Researcher: An arginine on one helix of bacterial osmotically inducible protein C offers a binder both a long side chain to lie against and a backbone to hydrogen-bond with. That protein is the target of a 66-residue minibinder.

The target sequence is MADTTQSMDLINGIDIAALAGVAEAVAADPAEGKVGFRVTTDWCGATASETRIEGFELAGKHVPRNFTVRVDEPTELLGGDSAPNPQEYLMTALNACIMVGYIAGASMRGIRLDSVEIETTGELDLRGFLGLDPQVPAGYEVLRYTVRIKGDGTPEQFREIHENVLATSPNYFNVTRPVPVEATLEIAG

The starting binder is MSYTPAELLRQARRLIEIMEGSEPEVKKFLAPYAFQLLRTAREKRRTPEEERRLEELERAVEEARR

Backbone model:
Amino acid sequence: MADTTQSMDLINGIDIAALAGVAEAVAADPAEGKVGFRVTTDWCGATASETRIEGFELAGKHVPRNFTVRVDEPTELLGGDSAPNPQEYLMTALNACIMVGYIAGASMRGIRLDSVEIETTGELDLRGFLGLDPQVPAGYEVLRYTVRIKGDGTPEQFREIHENVLATSPNYFNVTRPVPVEATLEIAG
Amino acid sequence: MSYTPAELLRQARRLIEIMEGSEPEVKKFLAPYAFQLLRTAREKRRTPEEERRLEELERAVEEARR
Repeated sequence: MADTTQSMDLINGIDIAALAGVAEAVAADPAEGKVGFRVTTDWCGATASETRIEGFELAGKHVPRNFTVRVDEPTELLGGDSAPNPQEYLMTALNACIMVGYIAGASMRGIRLDSVEIETTGELDLRGFLGLDPQVPAGYEVLRYTVRIKGDGTPEQFREIHENVLATSPNYFNVTRPVPVEATLEIAG
Repeated sequence: MSYTPAELLRQARRLIEIMEGSEPEVKKFLAPYAFQLLRTAREKRRTPEEERRLEELERAVEEARR
């Protein structure tokens, strides 16, 4: 006997009671909240690569996925211009992650959203990437984003949503705090 | 189109029902959202029946979060 979520149980397309049920399950057993991701990227020649997304782990169970993403460089950076570049994907992943926070925050408050737009900017200096000056960082010194939100919430409600996004978004955390990376090199023989 | 008071009150009732059977951590997490749904409903014109239901649900959130 399945309950349908197609009717008036959705706010901005989100079943907020189902989301609350997930919180209940995780609170009762923290193992239910353990999630892990895996992606594999293969070189496709020149500056192009392709990433396979074949599954993730949730609560100890494998959940199959079947997505691919291509990455390249623009011609101006000596690439094939066949796909967005790594920086554009980094910003996309940040924007998409914090977007979920705004959608969930508004939906849990019963606020109808008309639109949400996130614009993110940052500047790199190629001298760092090229190794031409060790005093020049290889990465961003700052990333900036602007969220533009329209809906039937009050300004105070939207400020509360915004503050909660900054406190709980995984990719906001990932870009604002030093996350250690453990690298291993294997050379095939 | 905005969500109606009746729709918002129904969503709040759903959260209250989850709270009533849950651990204290879940109650602390959900109670603010149940109140926010009710706050959003208060921003809208309501029938006298909807007003009575809103007041009833506010008391129910307080009771459920104990």

Modeller: That residue is the target's Arg109, which meets the binder's second helix. The first helix runs along target residues Met8 to Glu24. Every structure here, and every verdict on binding, is computed rather than measured.

Researcher: Tell me whether E7K, L37P and K44N together affect how the binder binds the target.

Modeller: They seem to: predicted binding weakens, so the start remains the baseline. There, binder Leu37 rests against target Ile16 and Arg109, Lys44 pairs with target Asp152, and Glu7 has no steady partner. The mutant cannot be placed reliably. Proline may disrupt the second helix, but its effect isn't isolated.

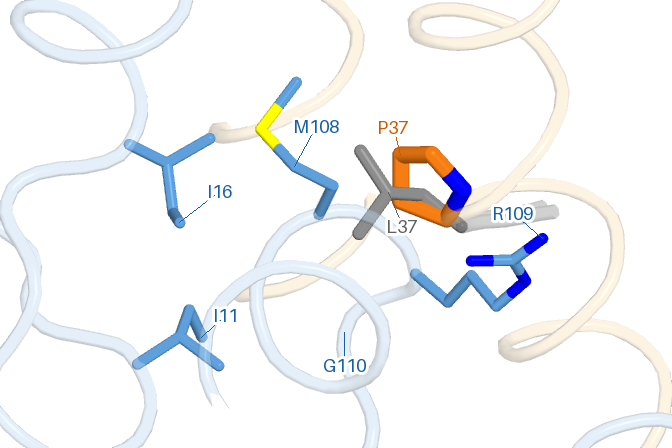
L37P is shown near target Ile16 and Arg109, with the old side chain gray, the new one orange and target residues blue. Dashes in these pictures mark polar contacts in a single prediction; the description keeps to bonds found in a majority of the models.

Researcher: Does binding get worse or better with T40N?

Modeller: Far better, most likely, and this becomes the baseline. On the binder's second helix, Thr40 hydrogen-bonds to target Gln157 and the backbone of Arg109. Asn40 keeps only the backbone bond, and salt bridges to target Glu160 and Asp152 disappear elsewhere. These contacts don't explain the gain.

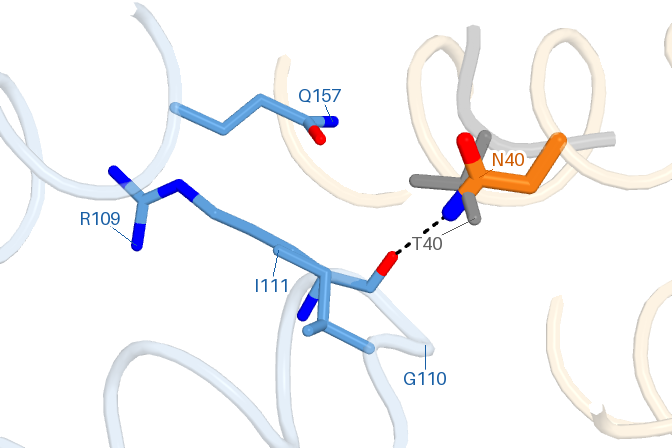
T40N is shown with target Arg109, Gly110 and Gln157.

Researcher: What's the likely effect of Y3L with S22T?

Modeller: Likely a loss in binding. In the binder's opening loop, Tyr3 lies against target Ile11 and Arg112 and hydrogen-bonds to the backbone of Asn12. Leucine keeps the packing but loses that bond, while binder Thr22, between the helices, gains one to target Glu24. The missing tyrosine bond may matter more, though either mutation could be responsible.

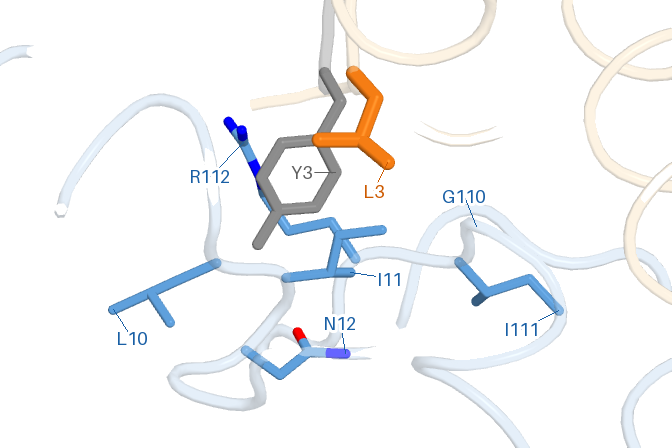
Y3L is shown with target Ile11, Asn12 and Arg112.

Researcher: Would Q11H be considered an affinity-maturing change?

Modeller: No, it erodes predicted affinity. Gln11, on the binder's first helix, touches target Ile11 and Ile16 and hydrogen-bonds to the backbone of Asp9. Histidine touches all three without making the bond, suggesting that this position needs a well-placed polar group as well as packing.

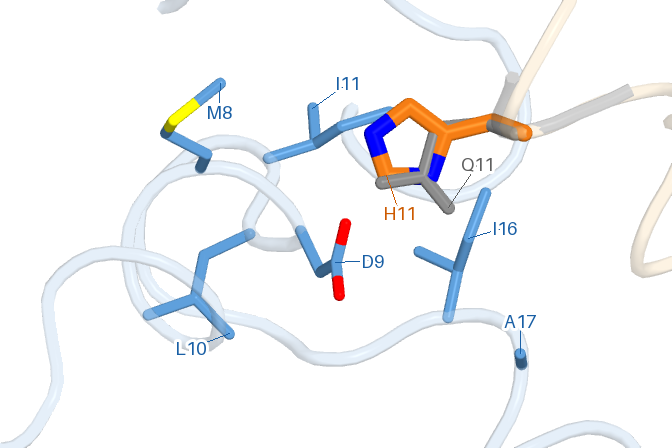
Q11H is shown with target Asp9, Ile11 and Ile16.

Researcher: Would the Y3M mutant bind more weakly than the baseline, or more strongly?

Modeller: Probably neither, so Tyr3 stays. Methionine preserves the packing against target Ile11 and Arg112 but loses the Asn12 bond. Its backbone now bonds to target Asp152, and binder Glu7 gains a salt bridge to target Arg112. Such rearrangements may compensate.

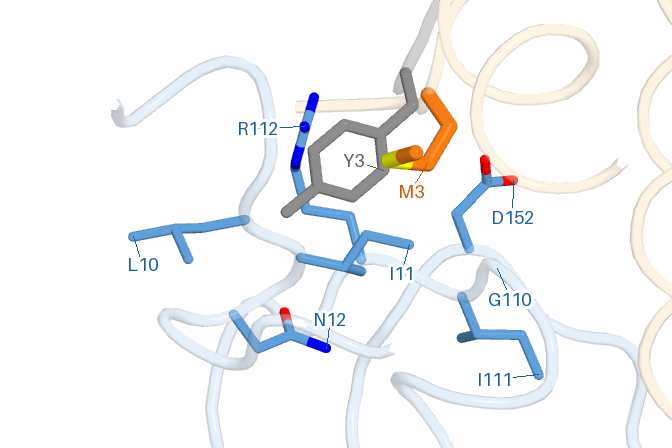
Y3M is shown with target Ile11, Arg112 and Asp152.

Researcher: True or false: combining L8M, R10Q and L30F makes a weaker binder.

Modeller: True, it is predicted to be much weaker. In the baseline, binder Leu8 meets target Gly110, Arg10 pairs with target Asp9, and Leu30 covers target Ala20. No dependable arrangement emerges for the mutant. Losing the charge pair or crowding the alanine with a ring could each hurt.

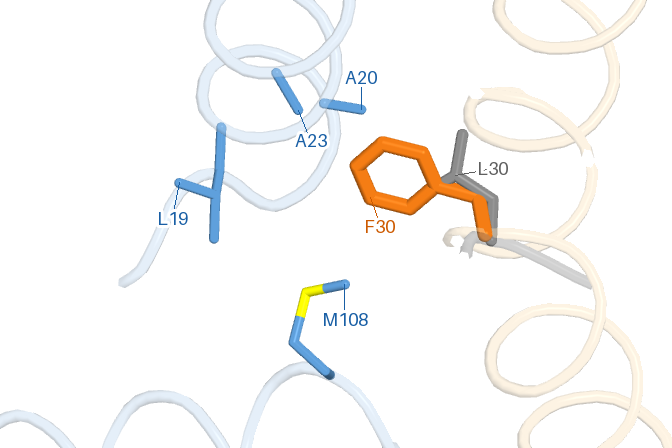
L30F is shown with target Leu19, Ala20 and Ala23.

Researcher: Tell me whether Y3H, R10Q and Q11E together affect binding.

Modeller: They seem to: modelled binding weakens sharply, and the binder's position becomes uncertain. The mutations replace the tyrosine that bonds to target Asn12, remove a positive charge beside target Asp9 and add a negative one nearby. Repulsion is plausible, but this mutant can't separate the causes.

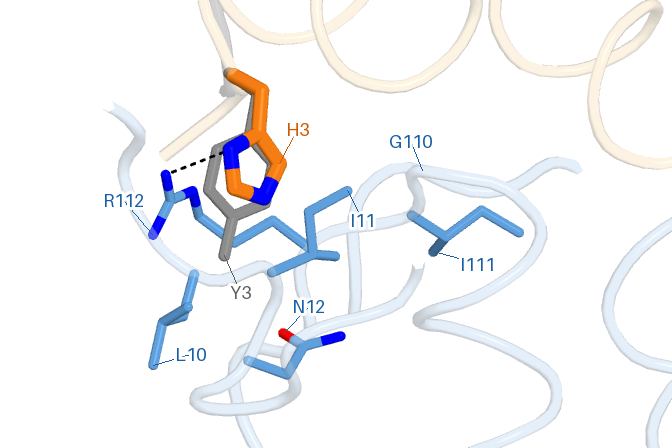
Y3H is shown with target Ile11, Asn12 and Arg112.

Researcher: Does binding get worse or better with Y3H alone?

Modeller: Far worse, most likely, again without a trustworthy pose. This mutation is therefore damaging by itself. Histidine is shorter and more polar than tyrosine, so it may both miss the target's Asn12 backbone and cover Ile11 poorly. Leucine and methionine retain a greasy surface, which could explain why their mutants fare better.

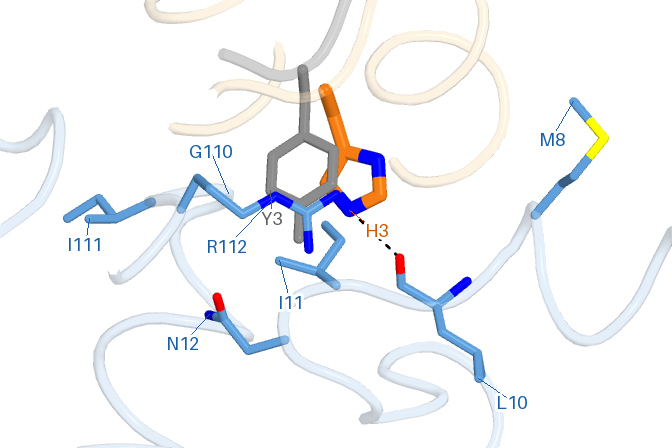
Y3H is shown with target Met8, Ile11, Asn12 and Arg112.

Researcher: What's the likely effect of A6R, L30V and Y33F?

Modeller: Likely a loss in binding. Binder position 6 has no steady contact either way. On the second helix, valine hardly reaches target Ala20, which Leu30 covers, while Phe33 keeps the tyrosine's contacts with target Met108 and Arg109. The shorter side chain at 30 is the visible suspect, though unproven.

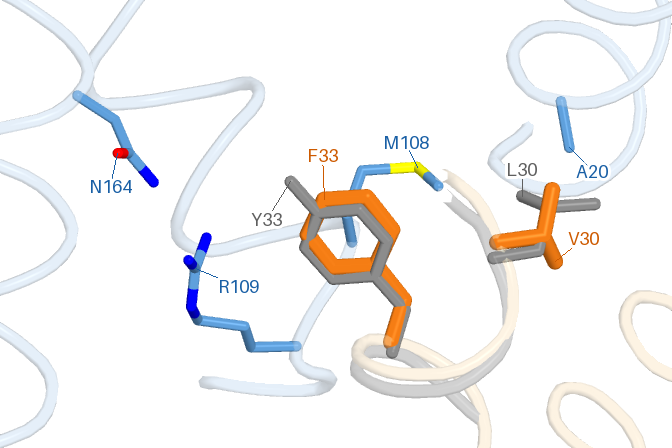
Y33F and L30V are shown with target Ala20, Met108 and Arg109.

Researcher: Would Q36K with L37P count as affinity maturation?

Modeller: No, predicted affinity falls steeply. Binder Gln36 lies along target Arg109 and hydrogen-bonds to Gln157, and binder Leu37 touches the same arginine. As with the earlier Pro37 mutant, no reliable complex emerges. Proline lacks the backbone hydrogen a helix needs, so distortion is a reasonable guess, although the lysine may contribute.

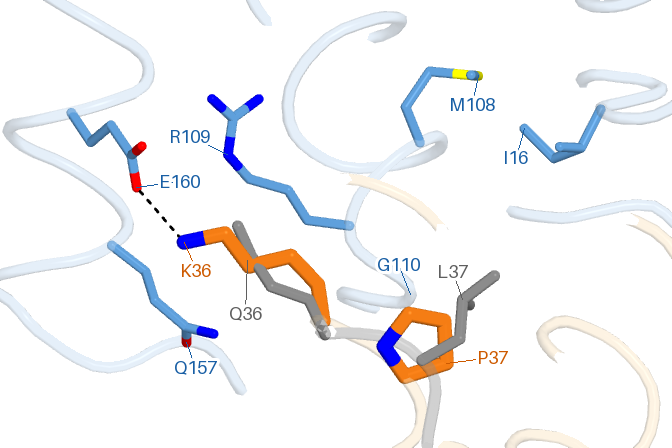
Q36K and L37P are shown with target Ile16, Arg109 and Gln157.

Researcher: Would the S22P mutant bind more weakly than the baseline, or more strongly?

Modeller: Probably neither; they come out roughly equal, and serine stays. Binder Ser22 only grazes target Glu24, and proline makes no lasting contact, though neighbouring binder Glu23 now reaches target Ala28. A loop at the interface's edge presumably accommodates proline more easily than a helix does.

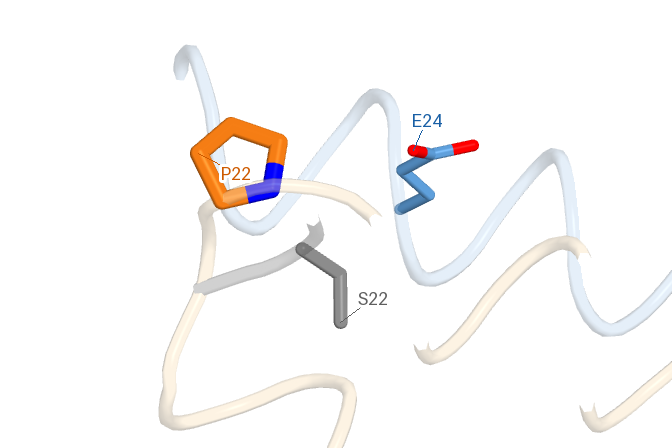
S22P is shown with target Glu24.

Researcher: True or false: S2N, L37V and N40K together weaken binding.

Modeller: True, by prediction. Binder position 2 switches its hydrogen bond from target Asp152 to Arg112, and Val37 only brushes the surface that leucine rests on. Binder Lys40 gives up the bond to target Arg109's backbone for a salt bridge and hydrogen bond with Asp152. The new contacts apparently don't repay the combined losses.

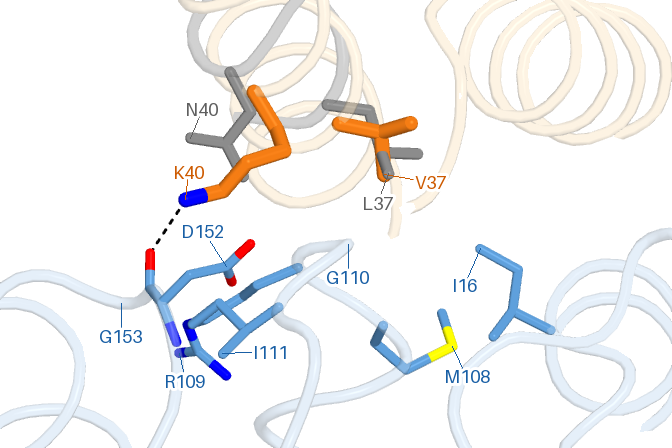
N40K and L37V are shown with target Ile16, Arg109 and Asp152.

Researcher: Tell me whether Y33E affects binding.

Modeller: It seems to: computed binding weakens greatly. Binder Tyr33 spreads its ring over target Met108 and Arg109, whereas the glutamate mutant has no convincing placement. An acid near arginine might look attractive, but this patch probably wants a broad nonpolar face, which phenylalanine also supplies.

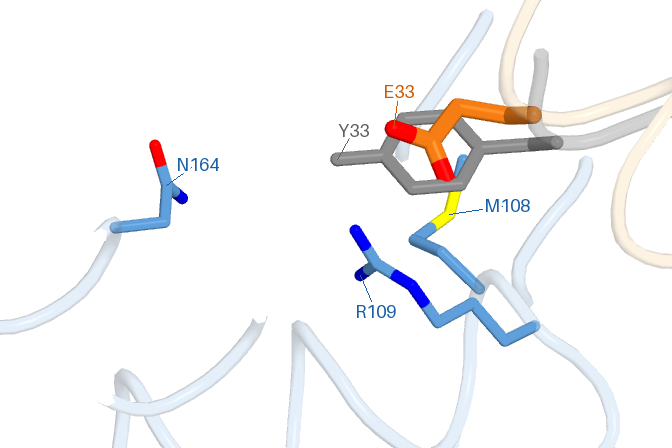
Y33E is shown with target Met108, Arg109 and Asn164.

Researcher: Does binding get worse or better with S2Y?

Modeller: Worse, most likely. Ser2, in the binder's opening loop, hydrogen-bonds to target Asp152. Tyrosine instead leans against that aspartate and target Arg112. Covering charged groups may be a poor exchange for bonding to one.

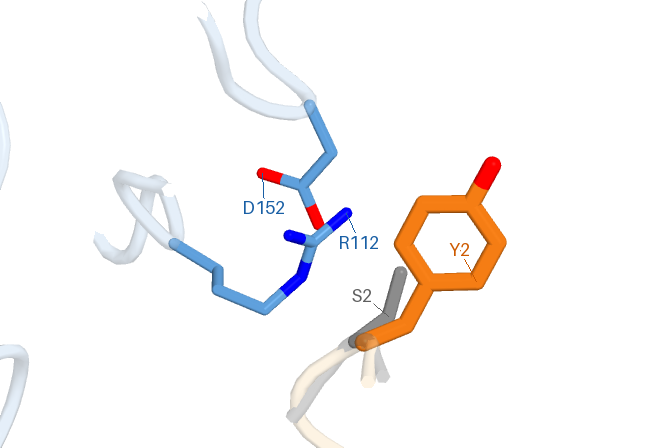
S2Y is shown with target Arg112 and Asp152.

Researcher: What's the likely effect of R10H with Q11N?

Modeller: Likely a gain in binding, and both join T40N in the baseline. On the binder's first helix, His10 replaces the salt bridge to target Asp9 with a hydrogen bond and adds packing against target Met8. Binder Asn11 bonds to the target backbone at Met8 instead of Asp9, still touching Ile16 but no longer Ile11. The shorter pair may fit this stretch better, though neither earns the credit alone.

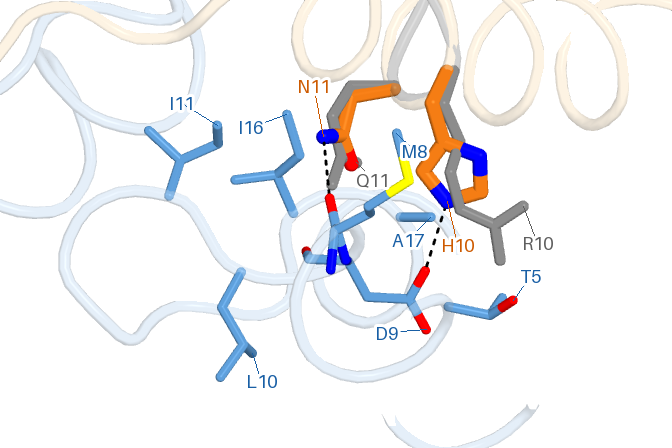
Q11N and R10H are shown with target Met8, Asp9 and Ile16.

Researcher: Would A6E, L8F and E23Q together be considered affinity-maturing?

Modeller: Yes, predicted affinity rises, and all three enter the baseline. Binder Glu6 settles against target Met8, which alanine hardly reaches. Phe8 takes over leucine's contact with target Gly110, where the absence of a side chain may suit a flat ring. Gln23, in the binder's loop, newly skims target Ala27 and Ala28. Some packing disappears elsewhere, including binder Leu37 against target Ile16, and the gain can't be assigned to one mutation.

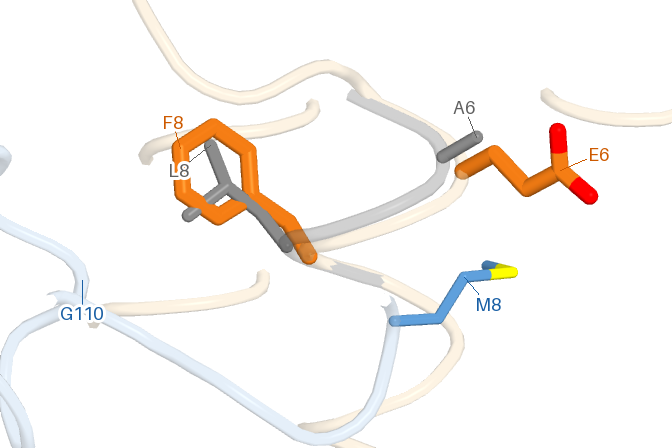
L8F and A6E are shown with target Met8 and Gly110.

Researcher: Would the N11D mutant bind more weakly than this baseline, or more strongly?

Modeller: Much more weakly, most likely, with no secure pose. Binder Asn11 touches target Ile16 and bonds to the backbone of Met8. Aspartate has nearly the same shape, but cannot donate a hydrogen bond and brings negative charge near target Asp9. Either could explain the loss.

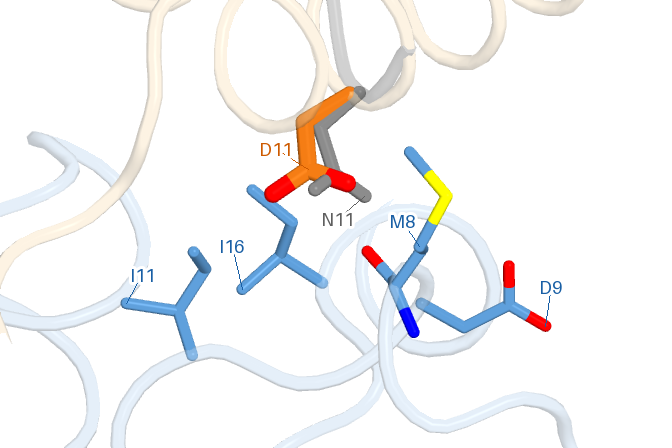
N11D is laid onto the earlier design's pose, beside target Met8, Asp9 and Ile16.

Researcher: True or false: L15I makes the binder weaker.

Modeller: False; predicted binding barely shifts, and leucine stays. This residue on the binder's first helix moves its contact from target Ala17 to Ile16, and binder Leu37 regains its own contact with that isoleucine. One nonpolar arrangement seems about as good as the other.

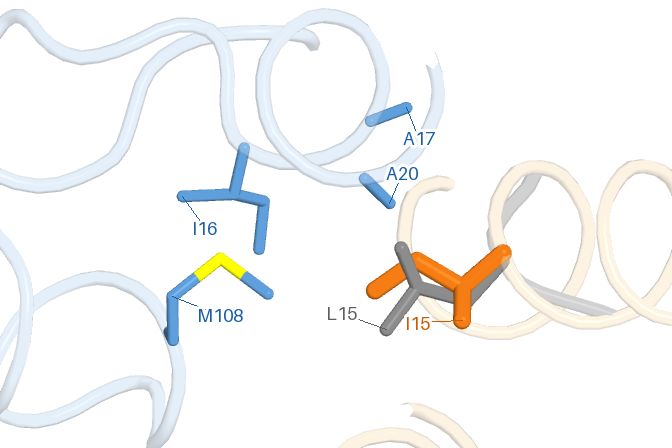
L15I is shown with target Ile16 and Ala17.

Researcher: Which design is best overall?

Modeller: The one carrying A6E, L8F, R10H, Q11N, E23Q and T40N. It is predicted to bind far better than the start, and its interface is modelled with confidence.

Its sequence is MSYTPEEFLHNARRLIEIMEGSQPEVKKFLAPYAFQLLRNAREKRRTPEEERRLEELERAVEEARR

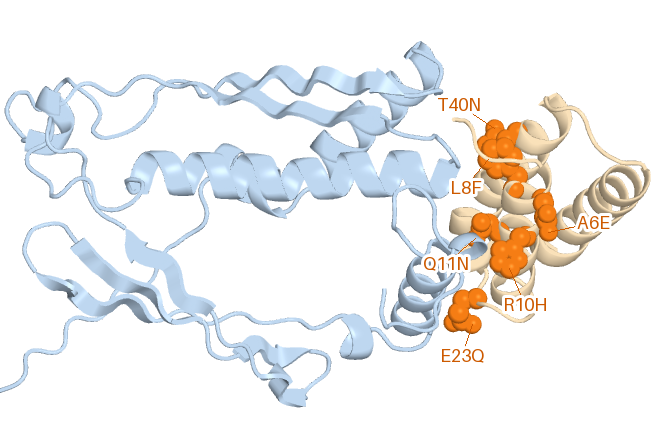
The whole final complex is shown with the target pale blue, the binder pale orange and side chains that differ from the start as orange spheres.

Researcher: What does this target want from a binder?

Modeller: The predictions favor neutral side chains that hydrogen-bond to its backbone: binder Asn40 to target Arg109, Asn11 to target Met8, and Tyr3 to target Asn12. Asn40 is the only gain traced to a single mutation, and methionine can stand in at position 3.

Around those bonds, they favor nonpolar cover, with binder Tyr33 over target Met108 and Arg109, Leu30 on target Ala20, and Phe8 on target Gly110. Binder His10 and Glu6 lie against target Met8, though they, like Phe8 and Asn11, show gains only in combination. Binder Arg14 pairs with target Asp9 and Asp15, but its contribution is untested. Binder positions 15 and 22 allow some variation.

In the binder, the predictions argue against acids at 11 or 33, histidine at 3 or 11, and tyrosine at 2. Less certainly, because those mutations come with others, they also disfavor proline at 37 and shortening Leu30 or Leu37 to valine.